# Redesigning a nanobody against toxin HigB-1

The target was the bacterial toxin HigB-1: MIQSFADKDSRAFFEGKRVRRLERVAGPLVRKLTQLDEADELRDLASVPGNRLERLHTGEYSIRVNQQMRIVFRWTDEGPSHVKVEDYH

The starting nanobody, numbered sequentially along its chain, was: EVQLVESGGGLVQPGGSLRLSCAASGGTISSYIIGWFRQAPGKEREFVAAILASSGSTAYADSVKGRFTISADNSKNTAYLQMNSLKPEDTAVYYCAKGLSLFGDDWGQGTLVTVSS

Co-folded model of the target and the binder:
């Protein structure tokens, strides 16, 4: 389960608050955050082709939300932490 | 603090329809994302659908897309889950909740849906 968030918008969205910048991706984002919260290990995320699980050079991981947005997180023994939803460059 | 109560469950034949309600008190649903979840006997709780009640934006689990429709009536402070083309695998206790966490501990009693001939 998700341990922590890296920004308040991502936390607020996950806790059910309205977040304007995330409204247009709310559908895919709900699904991806639910998958992330359910994951027991990284291969649970990797087995979903649309996730495009990547390890970033920072040591963080990312999964795809859509063509423009991704979820970045650290993986810990307790689950994903420092979760944030961001645009691709 | 908003409190949510589920209702509308029952016994229905395969292919049938049922509408669940998620009535809110102590707050306004238009300030929240309302999620529907379900738990079948011997299975873990799973996400079904969510709505951002202020805009009407929705999300569905792949297993229910095209069969279930989530909606909100802000004048009645209630969210609905219209379930069509029901299958035996839809049999579960259905819960509504604020937000998206599957692992919270403030779940209500839920409402039982049984799909059986």
């Amino acid at each position: 389960m998700i341990q922590s968030f890296a920004d308040k918008d991502s936390r607020a969205f996950f806790e059910g608050k309205r977040v304007r910048r995330l409204e247009r991706v709310a559908g895919p984002l709900v699904r991806k955050l639910t998958q992330l919260d359910e994951a027991d290990e990284l291969r649970d995320l990797a087995s979903v082709p649309g996730n495009r699980l990547e390890r970033l050079h920072t040591g963080e991981y990312s999964i795809r939300v859509n063509q423009q947005m991704r979820i970045v997180f650290r993986w810990t023994d307790e689950g994903p932490s420092h979760v944030k939803v961001e645009d691709y460059h | 603090e908003v409190q949510l109560v589920e209702s509308g469950g029952g016994l229905v034949q395969p292919g049938g329809s049922l509408r669940l309600s998620c009535a809110a008190s102590g707050g306004t649903i238009s300030s929240y994302i309302i999620g529907w979840f379900r738990q079948a006997p011997g299975k873990e709780r799973e996400f079904v659908a969510a709505i951002l009640a202020s805009s009407g934006s929705t999300a569905y689990a792949d297993s229910v897309k095209g069969r279930f429709t989530i909606s909100a009536d802000n004048s009645k402070n209630t969210a609905y889950l219209q379930m069509n083309s029901l299958k035996p695998e839809d049999t579960a206790v259905y819960y509504c909740a604020k937000g998206l966490s599957l692992f919270g501990d403030d779940w209500g009693q839920g409402t039982l849906v049984t799909v059986s001939s």

Nothing was measured in a lab, and every structure and outcome here is a computed prediction.

## CDR1 and CDR3

The S31->Y + S55->T variant was predicted to bind about as well as the starting design. In CDR1, S31 had only grazed the target's G16, K17 and R18, while Y31 made a backbone-to-backbone hydrogen bond with R18, a bond that needs no particular side chain. Position 55, in CDR2, had no lasting contact as either residue. Neither mutation was kept.

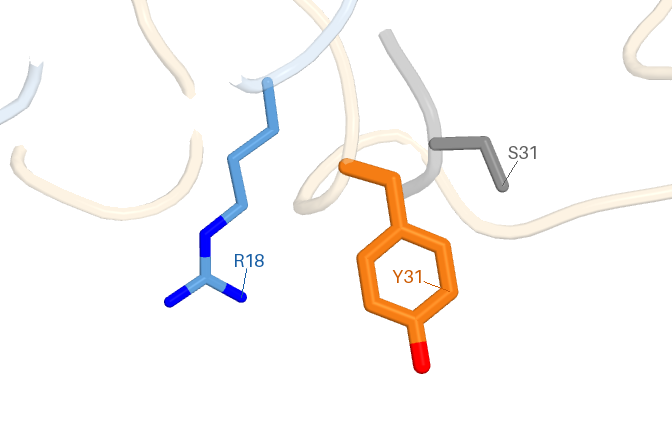
S31->Y beside the target's R18, with the old side chain gray, the new one orange and target residues blue, as in all the close-ups. Here and below, any dashes link polar atoms that lie close in one sampled model; some don't hold up in repeat predictions, and the text doesn't count them.

With I33->N in CDR1, the target was expected to be held more weakly. Isoleucine had rested against the target's F13 and G16, with a backbone hydrogen bond to G16, and the variant could not be placed reliably. A polar amide is probably a poor partner for the ring of F13, and I33 stayed.

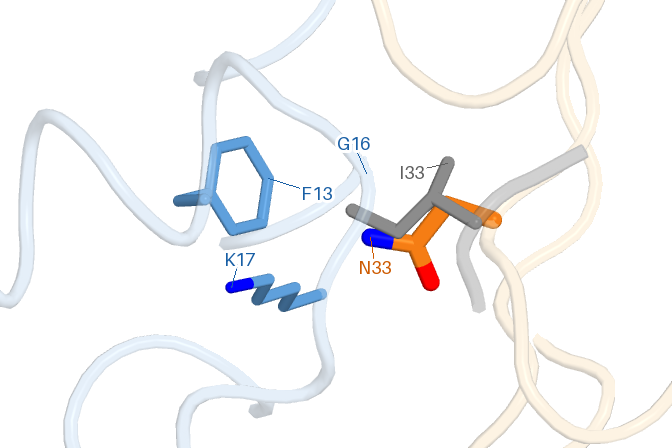
I33->N with the target's F13, G16 and K17.

With K98->Y + L102->T in CDR3, predicted binding was much the same. Position 98 stayed at the margin, near the target's E15. L102 had leaned on the target's E38 and made a backbone hydrogen bond to D37, whereas T102 only brushed M1 and D37. Those leucine contacts seemed dispensable, though the tyrosine could have masked a loss. The pair was dropped.

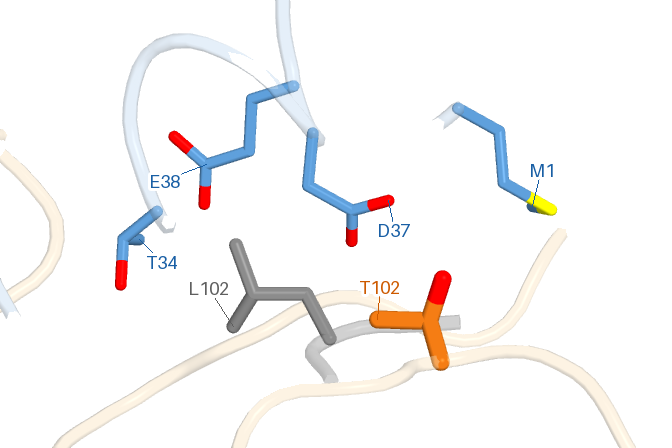
L102->T with the target's M1, T34, D37 and E38.

## CDR2 and the tip of CDR3

Introducing S57->I into CDR2 greatly raised the predicted affinity. Serine had hardly reached the target's E23 and A26, but isoleucine settled against A26, plausibly giving that helix's small methyl group a nonpolar cover. In the framework, F47 gained a backbone hydrogen bond to the target's E38, although the binder's E44 also came near the like-charged D40 of the target. This became the best design so far.

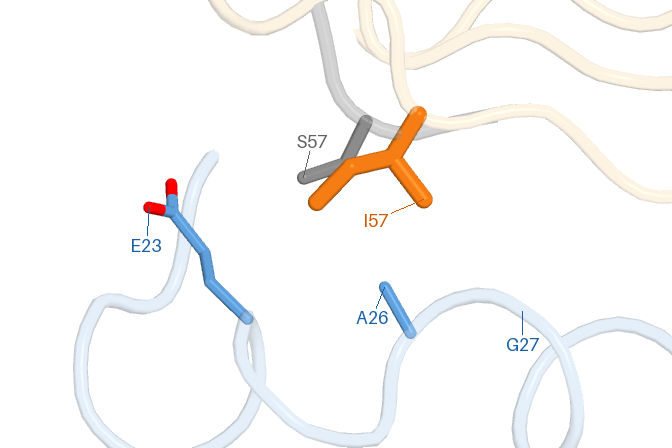
S57->I with the target's E23, A26 and G27.

Introducing L102->F sharply lowered predicted binding and was not carried forward. Leucine had met the target's D37 and E38, and with phenylalanine no dependable complex emerged. Since threonine had been tolerated in a pair, the rigid ring may have been too awkward for this acidic surface.

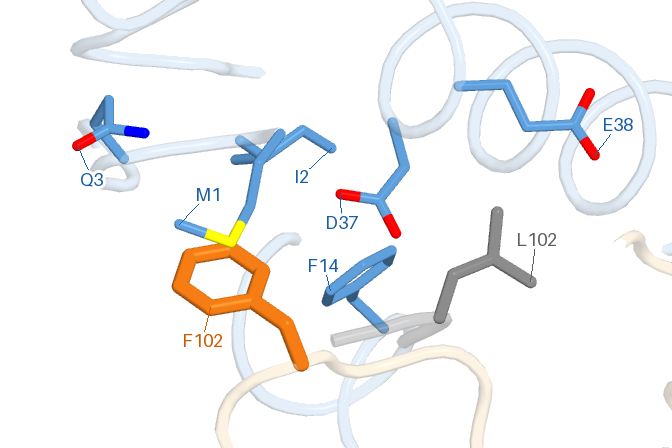
L102->F laid onto the earlier design's pose, with the target's M1, F14, D37 and E38 among the residues drawn.

The S54->D variant was modelled as a much weaker binder than the best design so far. In CDR2, S54 had touched and hydrogen-bonded to the target's R18. Aspartate might seem a natural partner for arginine, yet the variant's position on the target was uncertain. Partly burying a charge, or bringing it near the target's E23, may have cost too much, and serine remained.

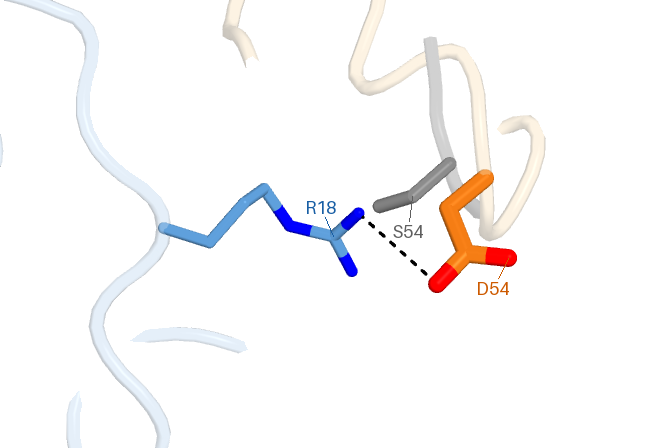
S54->D beside the target's R18.

With L52->F, the predicted grip on the target was far weaker. L52, also in CDR2, had sat against the target's A26, and the variant found no convincing fit. Both residues are hydrophobic, so size or shape was the likelier problem. Leucine was retained.

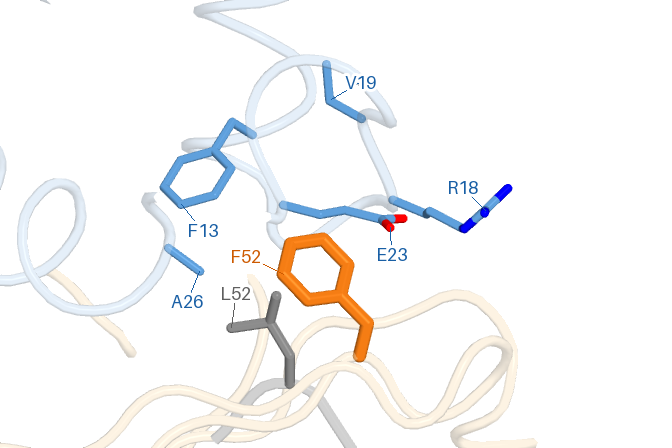
L52->F with the target's F13, R18, V19, E23 and A26.

## Around the target's F13 to G16 and D37

With I33->N + A59->S in place, the binder was expected to bind much worse. I33 had covered the target's F13 and G16, and A59 in CDR2 had lain against G27 and V30. Making both nonpolar contacts polar left no reliable binding mode. I33->N had already hurt alone, so the serine's share was unknown, and both were discarded.

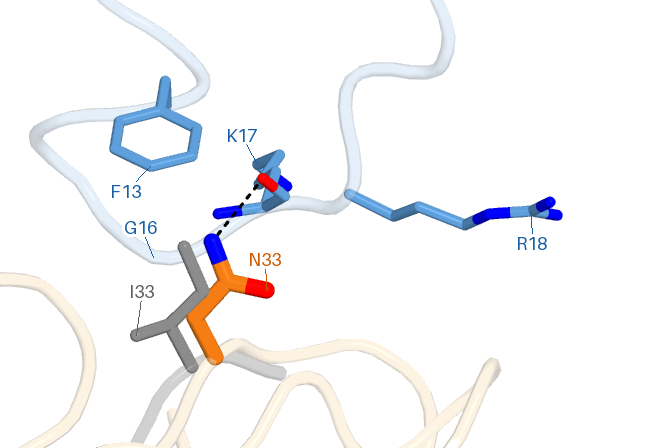
I33->N with the target's F13, G16, K17 and R18.

Introducing Y32->D into CDR1 lowered the predicted affinity and was rejected. Both residues only skimmed the target's G16, so local contacts did not explain the result. Elsewhere, the binder's R45 gained a salt bridge and S101 a hydrogen bond, both with the target's D37, while S54 lost its bond to R18 and L102 lost hold of D37 and E38. The tyrosine may have helped support the loops.

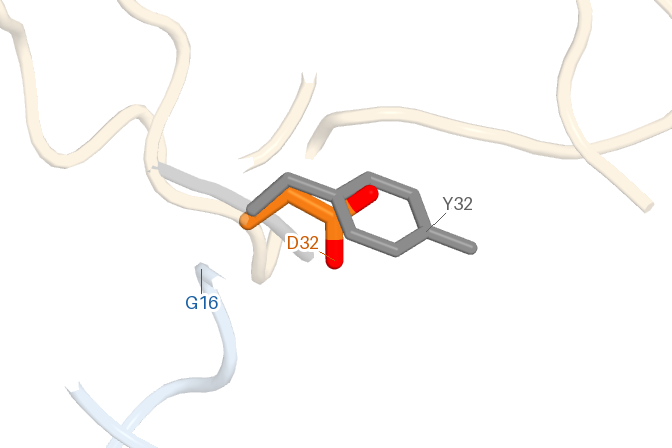
Y32->D beside the target's G16.

Introducing S31->N + F103->R raised predicted binding. N31 stayed as peripheral as serine had been. In CDR3, F103 had lain against the target's M1 and D37. Arginine kept the M1 contact, hydrogen-bonded to the backbone of I2 and formed a salt bridge with D37. The binder's S101 also bonded to D37, while L102 let go of D37 and E38.

A positive charge facing an acidic patch was the likely explanation, although arginine was never tried alone. Both mutations entered the best design so far.

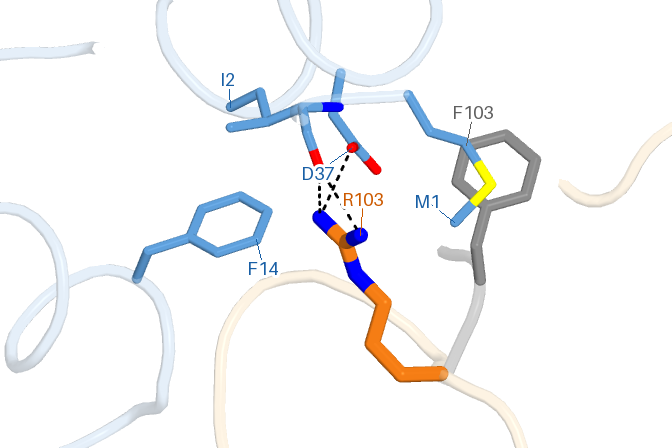
F103->R with the target's M1, I2, F14 and D37.

The G99->H + S101->V variant was predicted to be a far weaker binder and was set aside. In CDR3, G99 had lain just within reach of the target's F14, E15 and G16, and S101 had touched F14 and bonded to D37. The variant could not be positioned with confidence. Histidine may have crowded a spot suited to glycine, and valine removed a hydroxyl, but the two effects could not be separated.

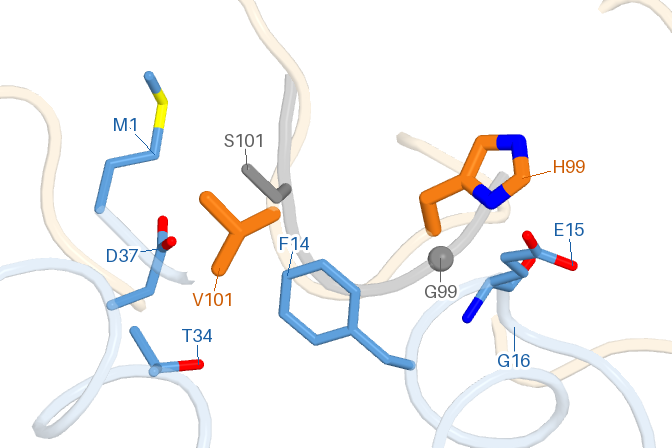
G99->H + S101->V with the target's M1, F14, E15, G16, T34 and D37.

## The nonpolar contacts and their neighbors

With L52->S, the target was expected to be held much more weakly. Leucine's contact with the target's A26 gave way to a faint one with E23. The binder's S54, K98 and S101 lost contacts with R18, G16 and D37 respectively, though L102 regained D37 and E38. Taken with the phenylalanine result, this suggested that position 52 needed a medium-sized nonpolar side chain, and leucine stayed.

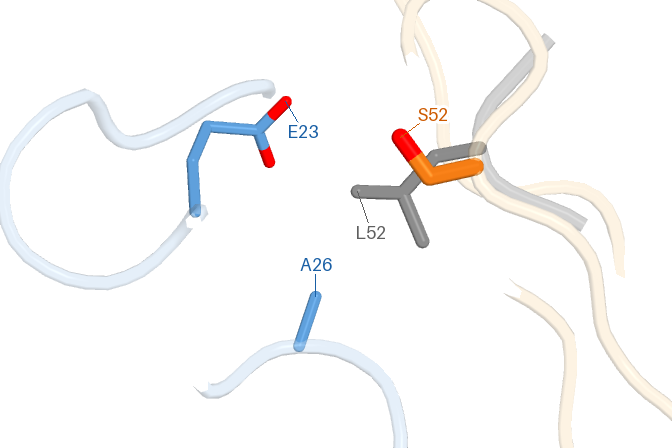
L52->S with the target's E23 and A26.

With K98->N + L100->W, modelled binding was far worse, and neither mutation was kept. K98 had rested on the target's G16. L100 had nestled among the target's F13, F14, V30 and L33, with a backbone hydrogen bond to F14. No trustworthy complex was obtained. Tryptophan plausibly overfilled that hydrophobic site, but the asparagine may have contributed.

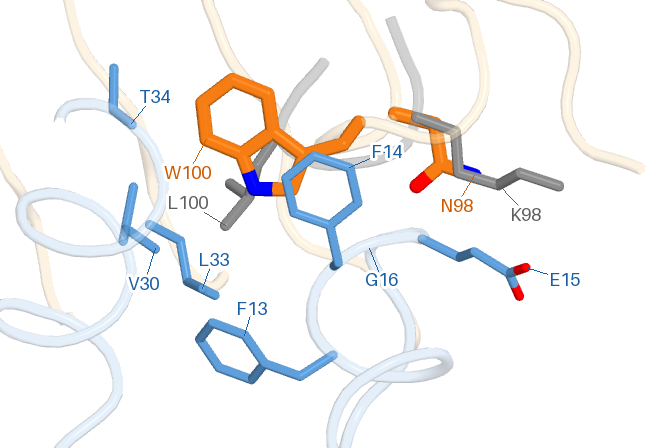
K98->N + L100->W with the target's F13, F14, G16, V30 and L33 among the residues drawn.

Introducing A53->G + G104->A left the predicted affinity about where it was. Neither position, in CDR2 and CDR3 respectively, touched the target consistently before or after. The binder's S54 switched its hydrogen bond from the target's R18 to E23, and L102 bonded to D37 as S101 and R103 lost their bonds to it. These polar links appeared interchangeable, and the pair was not adopted.

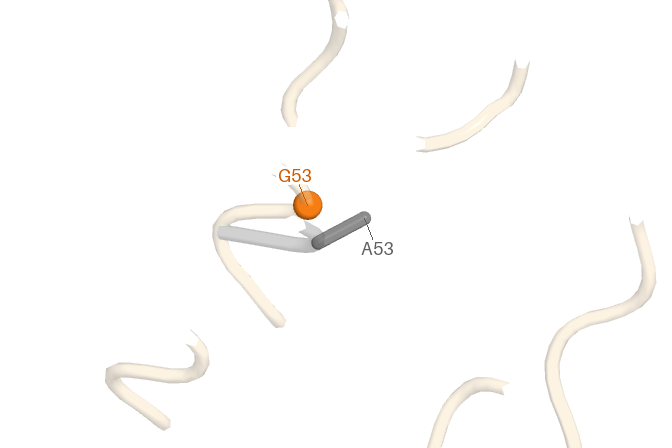
A53->G, with no target residue close enough to be drawn.

## The acidic patch and the CDR2 face

Introducing L102->R raised predicted binding. By then L102 had no persistent contact, whereas arginine reached the target's M1 and E38, hydrogen-bonded to the backbone of D37 and formed a salt bridge with its side chain. The binder's L100 also gained contact with T34. S101 and R103 gave up their bonds to D37, so the salt bridge had changed hands. A long, flexible, positive side chain seemed to suit this spot, and the variant became the best design so far.

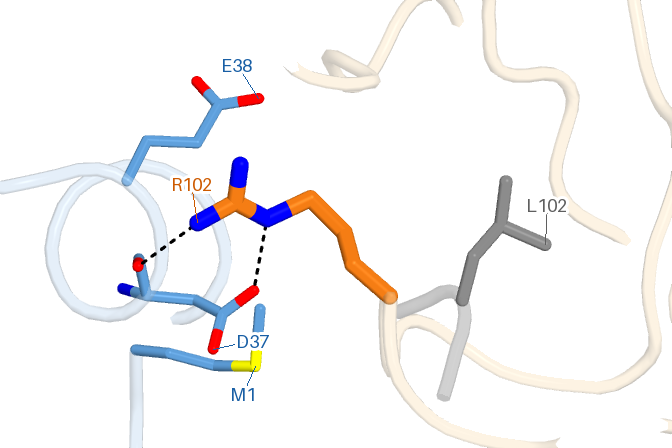
L102->R with the target's M1, D37 and E38.

The I57->F variant was a weaker binder by prediction. Phenylalanine still met the target's A26, but the binder's F47, L52 and L100 lost contacts with V30, A26 and F13 respectively. The larger ring may have nudged the surrounding nonpolar surfaces apart, so isoleucine was retained.

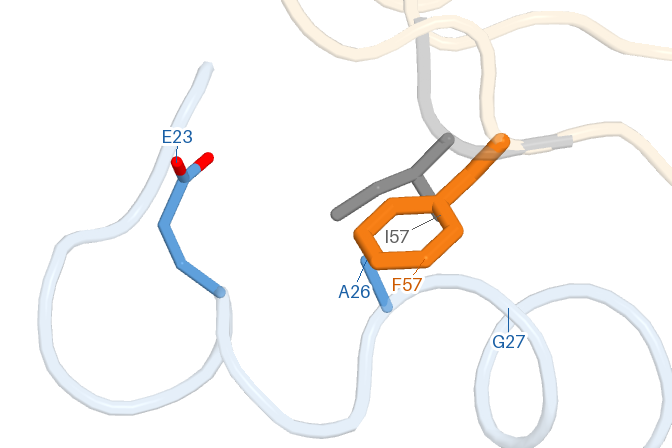
I57->F with the target's E23, A26 and G27.

With S54->F + S101->T, the target was expected to be held more tightly. F54 gave up serine's hydrogen bond to the target's R18 but lay against both R18 and E23. T101 touched the target's F14 as serine had, and the binder's K98 lost contact with G16. An aromatic ring can sit well against arginine and the carbon stretch of glutamate, which may explain the gain, though neither mutation was tested alone. Both were kept.

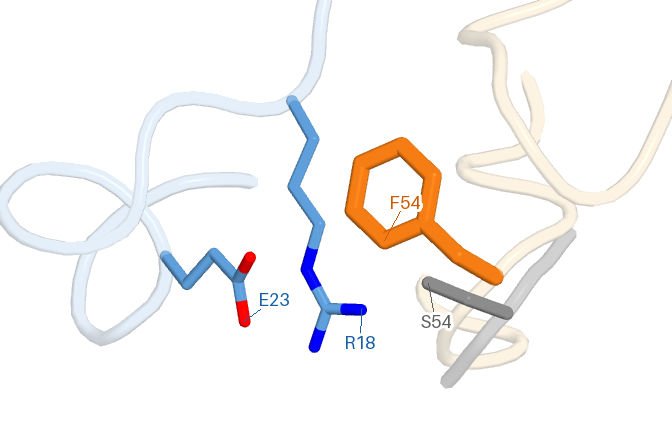
S54->F with the target's R18 and E23.

## What HigB-1 wants from a binder

The best design overall carried S31->N + S54->F + S57->I + S101->T + L102->R + F103->R. It had a confidently modelled interface and was predicted to bind far better than the starting nanobody.

Its sequence was: EVQLVESGGGLVQPGGSLRLSCAASGGTISNYIIGWFRQAPGKEREFVAAILAFSGITAYADSVKGRFTISADNSKNTAYLQMNSLKPEDTAVYYCAKGLTRRGDDWGQGTLVTVSS

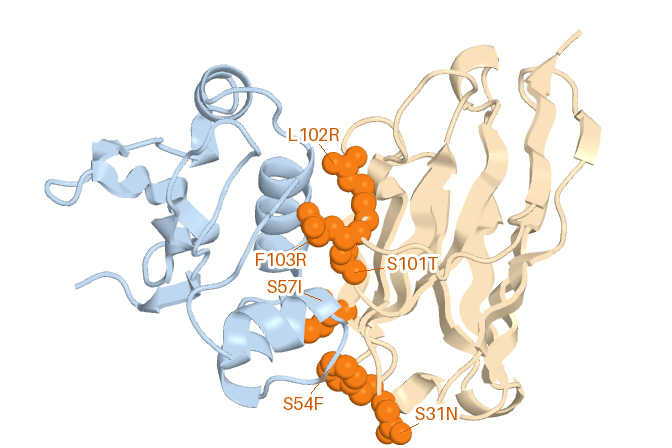
The whole final complex, with the target pale blue, the binder pale orange and the side chains that differ from the start as orange spheres.

The predictions favored a nonpolar center of well-matched size. The binder's I33 and L100 covered the target's F13, F14 and G16 and anchored two backbone hydrogen bonds, while F47, A59 and L100 met V30. Over the target's A26, the preference was for medium aliphatic side chains, leucine at 52 and isoleucine at 57.

At the edges, the predictions favored arginine at 102 for the target's D37 and E38. Arginine at 103 beside M1, phenylalanine at 54 against R18 and E23, and threonine at 101 against F14 were also favored, each as part of a pair.

They disfavored phenylalanine at 52, 57 or 102, small polar replacements at 33 or 52, and aspartate at 32 or 54. The paired mutations that enlarged G99 or L100 also fared badly. A ring's predicted value depended on its position, apparently suiting the spot beside R18 but not the closer fit around A26.